Designing an antibody Fv against a Rhodanobacter TlpA family protein

A lysine stands out from one helix of this site, a positive charge with proline, alanine and valine close by. The target is a TlpA disulfide reductase family protein from Rhodanobacter, possibly just one domain of it. All structures here are computed, and the binding changes come from a model's assessment of each predicted interface rather than from measurement.

Target sequence: MLAAAVGGYVQHRLQNVTAAPDDSVMASSVIGQPLPALSLPDLDGKLHRLSDYRGHRVLINFWASWCLPCLQEMPALVKVQQNFGDHGPIVVGIAMDEPVHVRAFLAVHPVNYPILVGKRDAPSTSLILGNRRQNLPYSVLVGDDGRILATHEGAMTLEQMASWLSP

Starting Fv: VH: QVQLQETGGGLVQPGASMKLSCKASGFTFSVSLIYWVRQRPGQGLEWVAWILVPDGDTDYNDKVKGRATITRDTSSNTAYLQMSSLTSEDTAVYYCARELFGDDYWGQGTTVTVSS VL: DIVLTQTPLTLPVSPGQRATISCRASQSVTKKGINYLQWYQQKPGQPPKLLVYWGSKLQSGVPARFSGSGSGTDFTLTIHPVEPEDFATYFCQQDLNNRYTFGGGTKLEIK

Here is the predicted structure of the unmutated complex.
Amino acid sequence: MLAAAVGGYVQHRLQNVTAAPDDSVMASSVIGQPLPALSLPDLDGKLHRLSDYRGHRVLINFWASWCLPCLQEMPALVKVQQNFGDHGPIVVGIAMDEPVHVRAFLAVHPVNYPILVGKRDAPSTSLILGNRRQNLPYSVLVGDDGRILATHEGAMTLEQMASWLSP
Amino acid sequence: QVQLQETGGGLVQPGASMKLSCKASGFTFSVSLIYWVRQRPGQGLEWVAWILVPDGDTDYNDKVKGRATITRDTSSNTAYLQMSSLTSEDTAVYYCARELFGDDYWGQGTTVTVSS
Amino acid sequence: DIVLTQTPLTLPVSPGQRATISCRASQSVTKKGINYLQWYQQKPGQPPKLLVYWGSKLQSGVPARFSGSGSGTDFTLTIHPVEPEDFATYFCQQDLNNRYTFGGGTKLEIK
Repeated sequence: MLAAAVGGYVQHRLQNVTAAPDDSVMASSVIGQPLPALSLPDLDGKLHRLSDYRGHRVLINFWASWCLPCLQEMPALVKVQQNFGDHGPIVVGIAMDEPVHVRAFLAVHPVNYPILVGKRDAPSTSLILGNRRQNLPYSVLVGDDGRILATHEGAMTLEQMASWLSP
Repeated sequence: QVQLQETGGGLVQPGASMKLSCKASGFTFSVSLIYWVRQRPGQGLEWVAWILVPDGDTDYNDKVKGRATITRDTSSNTAYLQMSSLTSEDTAVYYCARELFGDDYWGQGTTVTVSS
Repeated sequence: DIVLTQTPLTLPVSPGQRATISCRASQSVTKKGINYLQWYQQKPGQPPKLLVYWGSKLQSGVPARFSGSGSGTDFTLTIHPVEPEDFATYFCQQDLNNRYTFGGGTKLEIK
């Protein structure tokens, strides 16, 4: 009685937990969801809540100073932010990099949008926002209501950025 | 291939109105910023107006504010510059342009002549 | 609006020489470390062509003999060596706060 019943129960539980994670479930779990409650420091160490950007369409750009495709797309991010001005959509850069390296890069290659420092420990900030492969660059579109509307792996063109940020 | 084609220039009388067209192709017009710059004969460049196509936001050089209107029609990929109360100081080549990162795109211009 | 003053108005040079063109803004065109200043070349009967953006960044396809420098209110375009195709009019332009103004132009002439 005891061994057979215990074995059957354990077998049912093991069968239920052997299902591999579904990549489509991870993708759908971020798109349409509210942006997670995240607070990240800027380069001066001041904390910023990502929810403080509600009311704006937001392009979140995950990058690093060692990531060549990230650096190649950053001039386009500056230009699209300039075109929309102070009252329109906002670009936010989240550096997946050491603050000292970020400061050194930005001293030579300045940007006109906020830069925050992400967490690289597991789970990384980009992973929390759906970057399953953890490759850079990685971009997230957030609607003015704070919901994730889209994600993009790899570099974006200025036209793709402008399309994302257009009402 | 990116193209901007201005039309609507020609000879106009003082006090009249004009409407210039900027037909765009080869890029996504609906997300672009389109602007007009004019150049009087033998003179420098002067910004006239811009329109941010996605939301319709505009701005104007103070010299033309109140008598200039820039508009867009996303169904025809066309921006328009309308100006009223023309004077001889409005005689110029009018260029439309789109700033695209990596390449700056200007049309060939359309000439407006305001003559008495 | 920001007034851009170019000097000289006319610059005679011979091919092979250095040409230096100055642009001074009535107020700073630098914001958050970005110089909102461009240089354009214009030949007769043609639209302007962008050479330099953000004060010093060379537009794609522009020869390395063109260079821009400066920040704040004072900017310089340098052409070295001057080639025969470089004889044209050069304009600086600023786009700070999306209100565009141009300098009066510098005509680069063959000596």

Numbering runs sequentially along each chain, without an antibody scheme. Binder residues are marked heavy or light. Each variant is built on and compared with the incumbent, the best design so far.

The first variant changes heavy Leu100 to Asn in CDR-H3 and light Gly33 to Asp in CDR-L1, and the modelled interaction gets weaker. Leu100 only grazes target Leu158 and Glu159, and Gly33 only grazes target Pro110. Asn100 rests against Leu158, Asp33 rests against Pro110, and light Lys57 gains a hydrogen bond to target His109. Closer contact may not pay when it puts polar groups against nonpolar ones. The starting design stays.

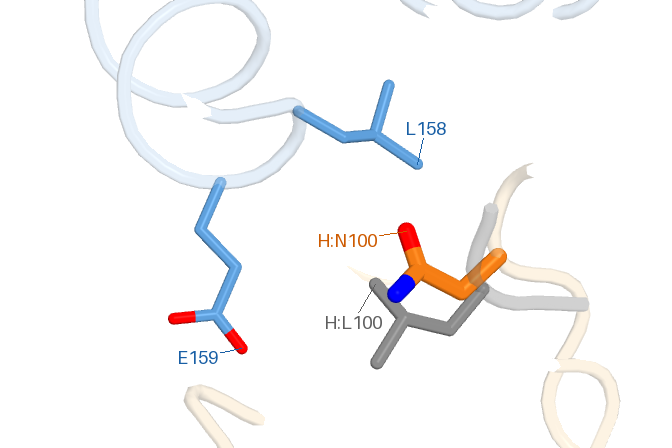
Heavy Leu100 to Asn beside target Leu158 and Glu159, with the old side chain gray, the new one orange and target residues blue. Dashes in these pictures mark polar contacts in a single prediction; some don't hold up in repeat predictions, and the text doesn't count them.

Heavy Pro54 to Ile in CDR-H2, with heavy Phe101 to Tyr in CDR-H3, is predicted to destabilize the complex greatly. Pro54 lies against target Phe84 and Ser166, and Phe101 against target Pro75, Ala76 and Leu158. The variant cannot be placed reliably. Losing proline's rigidity or adding a hydroxyl to a greasy patch could be responsible, and neither change is kept.

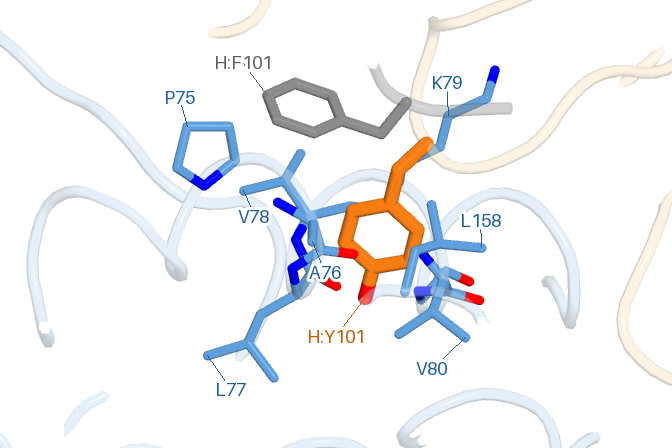
Heavy Phe101 to Tyr, laid onto the earlier pose, near target Pro75, Ala76, Lys79 and Leu158.

With heavy Glu99 to Asp and heavy Phe101 to Leu, both in CDR-H3, the predicted effect is positive. Asp99 keeps the salt bridge to target Lys79 using a shorter side chain. Leu101 retains target Pro75 and Ala76 and trades Leu158 for Lys79, while light Asp95 loses its own bridge to that lysine. The smaller pair may fit around Lys79 more comfortably, though the credit cannot be divided. This becomes the incumbent.

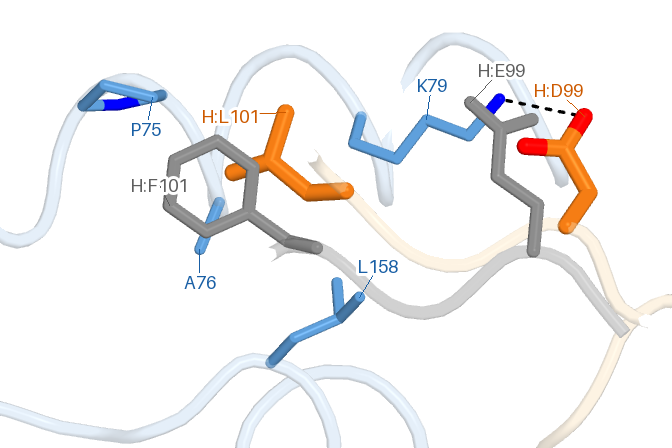
Heavy Phe101 to Leu and Glu99 to Asp, with target Pro75, Ala76, Lys79 and Leu158.

Changing heavy Leu52 to Tyr in CDR-H2 and light Tyr36 to Thr in CDR-L1 gives a far poorer predicted binder. In the incumbent, Leu52 meets target Asn83 and Phe84, and Tyr36 leans on target Gln82. No dependable pose emerges for the variant. Threonine may be too short to reach, or the new tyrosine's hydroxyl may fit badly. Both are dropped.

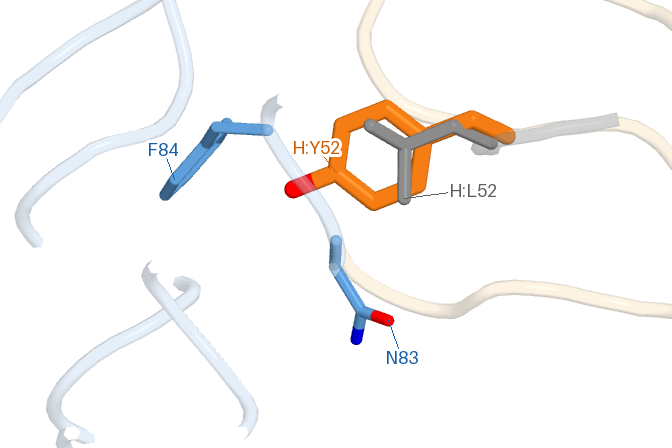
Heavy Leu52 to Tyr beside target Asn83 and Phe84.

Next come heavy Leu52 to Phe and light Ile34 to Tyr in CDR-L1, and the modelled interaction gets much weaker. Ile34 nestles among target Val78, Pro110, Val111 and Asn112, where a tyrosine ring could be too bulky. The variant's placement is too uncertain to show what either new ring does, and the incumbent stands.

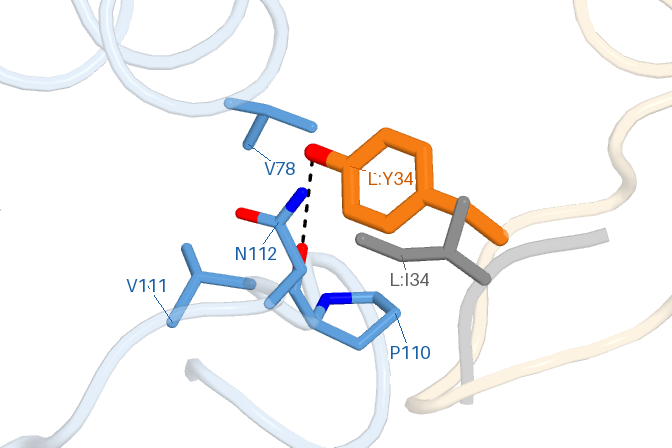
Light Ile34 to Tyr among target Val78, Pro110, Val111 and Asn112.

For heavy Leu101 to Pro with light Lys32 to Arg in CDR-L1, the predicted effect is strongly negative. The Fv binds in a different pose. Pro101 leaves target Pro75, Ala76 and Lys79 for Pro110. Arg32 leaves target Asn112 and hydrogen bonds to the backbone of target Gly85, Gly88 and Pro89. Proline may distort CDR-H3, and the new bonds evidently do not compensate. Neither is carried forward.

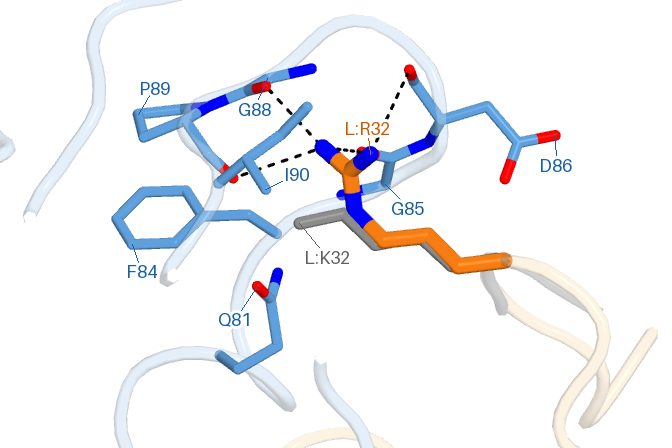
Light Lys32 to Arg, with the old binder laid onto the new pose, near target Gly85, Asp86, Gly88 and Pro89.

Pairing light Lys32 to Arg with light Asp95 to Glu in CDR-L3 is predicted to destabilize the complex sharply. Arg32 stays against target Asn112, as the lysine does. The longer Glu95 gives up a hydrogen bond to target Gln82 and forms a salt bridge with target Lys79. That may be a poor trade, since heavy Asp99 already pairs with the lysine. The incumbent holds.

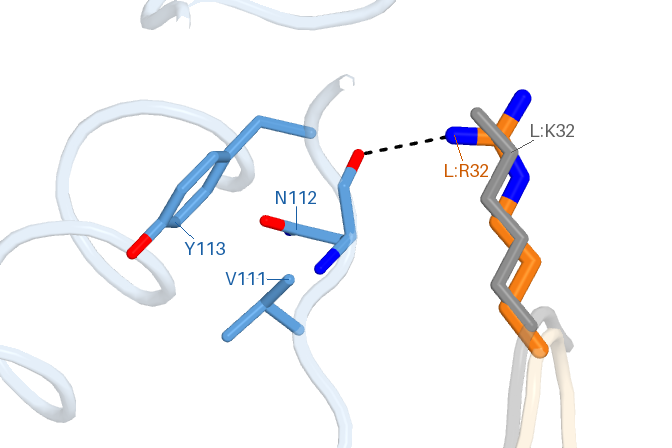
Light Lys32 to Arg beside target Val111, Asn112 and Tyr113.

Heavy Pro54 to Trp plus heavy Leu101 to Met makes a much poorer predicted binder. The proline's contact with target Phe84 and Ser166 and the leucine's with target Pro75, Ala76 and Lys79 give way to an unreliable pose. Tryptophan may overfill the space, and methionine is floppier than leucine, but the cause is unresolved. Both are discarded.

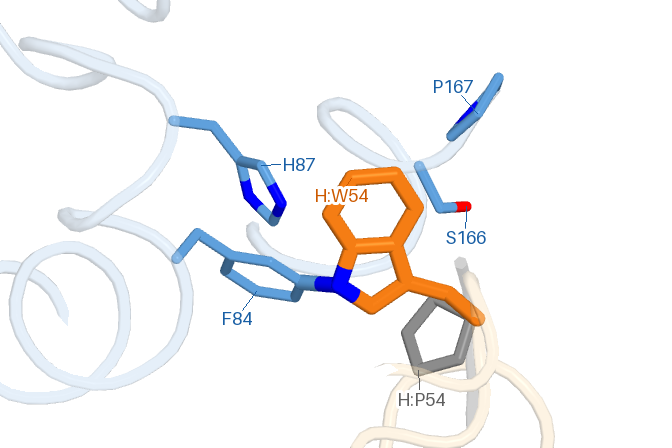
Heavy Pro54 to Trp near target Phe84, His87, Ser166 and Pro167.

When heavy Thr28 goes to Ile in CDR-H1 and light Gly33 to Trp, the modelled interaction weakens greatly. Thr28 hydrogen bonds to target Glu159, which isoleucine's side chain cannot do. Gly33 skims target Pro110, and tryptophan may find no room there. The model cannot settle on a placement, so both explanations are guesses. The incumbent is unchanged.

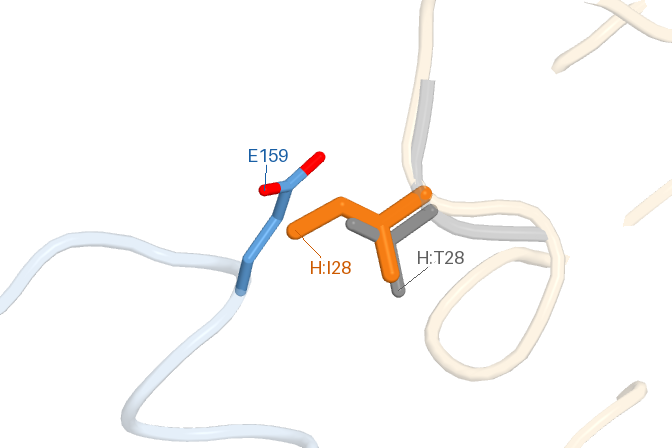
Heavy Thr28 to Ile, laid onto the earlier pose, beside target Glu159.

Light Lys31 to Pro in CDR-L1 and light Asn98 to Gln in CDR-L3 have a negative predicted effect. Lys31 forms a salt bridge with target Asp86, whereas Pro31 makes no lasting contact. Gln98 keeps the hydrogen bond to the backbone of target Gln82 and adds one to that of Asn83. Other contacts appear too, including light Asp95's bridge to target Lys79. The lost charge pair or a stiffer loop may outweigh these gains, and the variant is set aside.

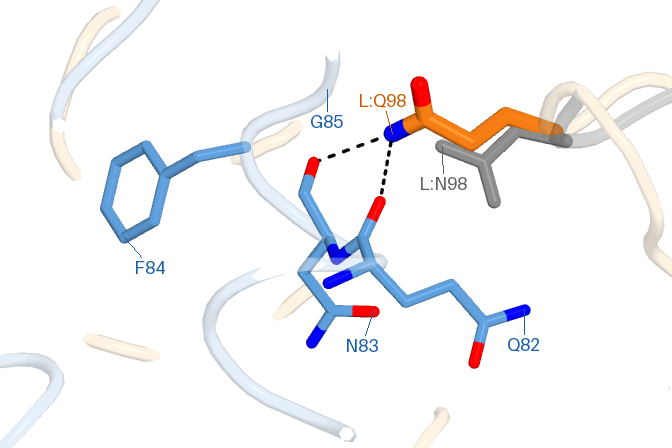
Light Asn98 to Gln along target Gln82, Asn83, Phe84 and Gly85.

The variant with heavy Val31 to Thr in CDR-H1 and light Lys32 to Gly is a far poorer predicted binder. Thr31 keeps target Ala162 and Ser163 but loses Glu159, and heavy Thr28's hydrogen bond to Glu159 also goes. Gly32 loses target Asn112 and only brushes Pro110 and Val111. Heavy Asp57 also comes near target Asp86, a likely repulsion. Looser contact at both edges probably outweighs new bonds to target Lys79 and Gln82. Neither change stays.

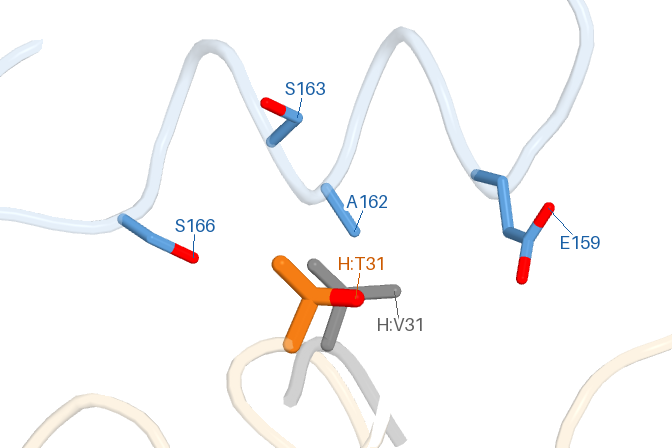
Heavy Val31 to Thr beside target Glu159, Ala162, Ser163 and Ser166.

Heavy Leu52 to Phe with heavy Asp55 to Thr, both in CDR-H2, is predicted to stabilize the complex. Phe52 covers target Asn83 and Phe84, as leucine does, but with an aromatic ring. Asp55 touches target Pro167, while Thr55 lies against Phe84. Light Asn98 gains another hydrogen bond to target Gln82, and heavy Leu33 loses target Asn83. An uncharged, more enclosing surface plausibly suits Phe84, although neither change is isolated. Since Phe52 is tolerated here, suspicion for its earlier setback falls on light Tyr34. This is the new incumbent.

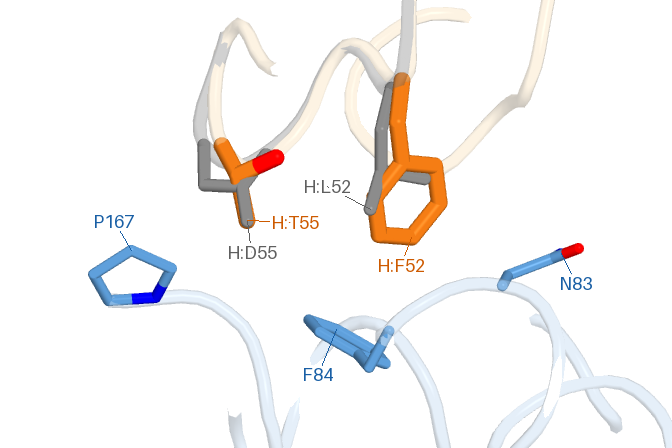
Heavy Leu52 to Phe and Asp55 to Thr, with target Asn83, Phe84 and Pro167.

With heavy Pro54 to His and light Ile34 to Met, the predicted effect is strongly negative. His54 leaves target Phe84 and hydrogen bonds to target Ser166 and the backbone of Ala162. Met34 keeps target Pro110 and Val111 but exchanges Asn112 for Val78. Heavy Val31 loses target Ser163, and light Lys31 gains a bridge to target Asp86. The polar gains may not repay uncovering Phe84. The incumbent remains.

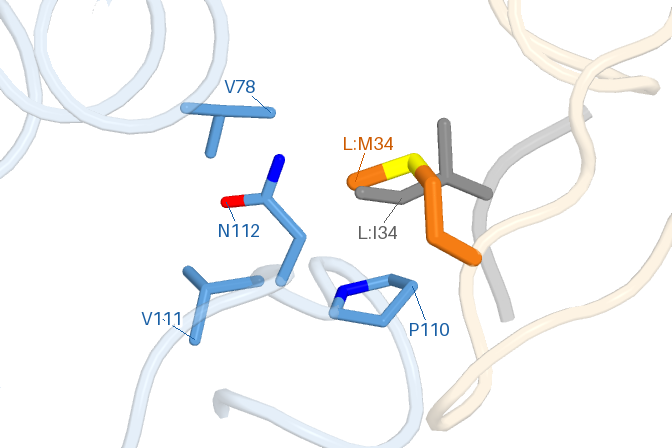
Light Ile34 to Met among target Val78, Pro110, Val111 and Asn112.

Light Lys32 to Phe together with light Asp95 to Glu makes the modelled interaction much weaker. Phe32 still meets target Asn112, and Glu95 again swaps target Gln82 for Lys79. Seeing the same swap and a large loss with two different residues at light 32 points toward Glu95, although the lysine itself may matter. Both changes are left out.

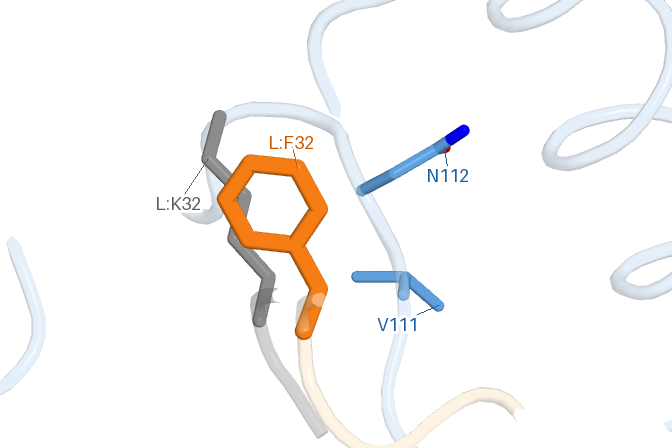
Light Lys32 to Phe beside target Val111 and Asn112.

Heavy Pro54 to Lys and heavy Asp99 to Gln are predicted to destabilize the complex severely. Lys54 moves from target Phe84 to Ser166, and neutral Gln99 scarcely reaches target Lys79, so that salt bridge is gone. Heavy Thr55 loses Phe84, heavy Phe52 loses target Asn83, and light Asn98 loses a bond to target Gln82. Light Lys31 and Ile34 gain target Asp86 and Val78 respectively, apparently too little to offset disturbing both regions. The incumbent is kept.

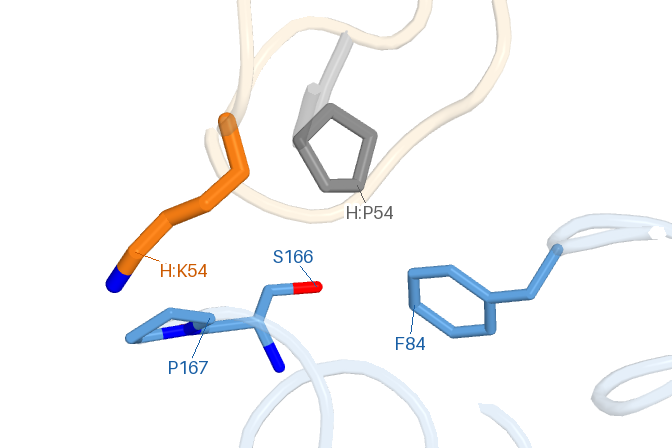
Heavy Pro54 to Lys near target Phe84, Ser166 and Pro167.

The best design overall carries heavy Leu52 to Phe, Asp55 to Thr, Glu99 to Asp and Phe101 to Leu, with the light chain unchanged. It is a far better predicted binder than the start, and its interface is modelled with confidence.

Final Fv: VH: QVQLQETGGGLVQPGASMKLSCKASGFTFSVSLIYWVRQRPGQGLEWVAWIFVPTGDTDYNDKVKGRATITRDTSSNTAYLQMSSLTSEDTAVYYCARDLLGDDYWGQGTTVTVSS VL: DIVLTQTPLTLPVSPGQRATISCRASQSVTKKGINYLQWYQQKPGQPPKLLVYWGSKLQSGVPARFSGSGSGTDFTLTIHPVEPEDFATYFCQQDLNNRYTFGGGTKLEIK

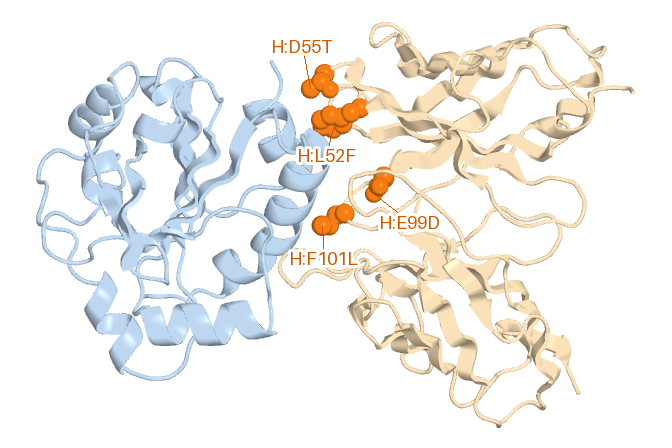
The final complex, with the target pale blue, the binder pale orange and side chains that differ from the start as orange spheres.

The predictions favor a short acid at heavy 99 for target Lys79, with leucines at heavy 100 and 101 for target Leu158, Pro75 and Ala76. Target Phe84 appears to want uncharged cover from heavy Phe52, Pro54 and Thr55. Target Gln82 takes hydrogen bonds from light Asp95 and Asn98, with light Tyr36 alongside. At the edges, the models favor keeping heavy Thr28 and Val31 at target Glu159, light Lys32 and Ile34 at the loop from target Pro110 to Asn112, and light Trp54 against target Pro75 and Val78.

Because every change came in a pair, the cautions are inferences. The predictions argue against replacing heavy Pro54 or light Lys32, enlarging light Gly33 or Ile34, lengthening light Asp95 and neutralizing heavy Asp99. They also give little reason to chase extra hydrogen bonds or salt bridges at the expense of existing contacts.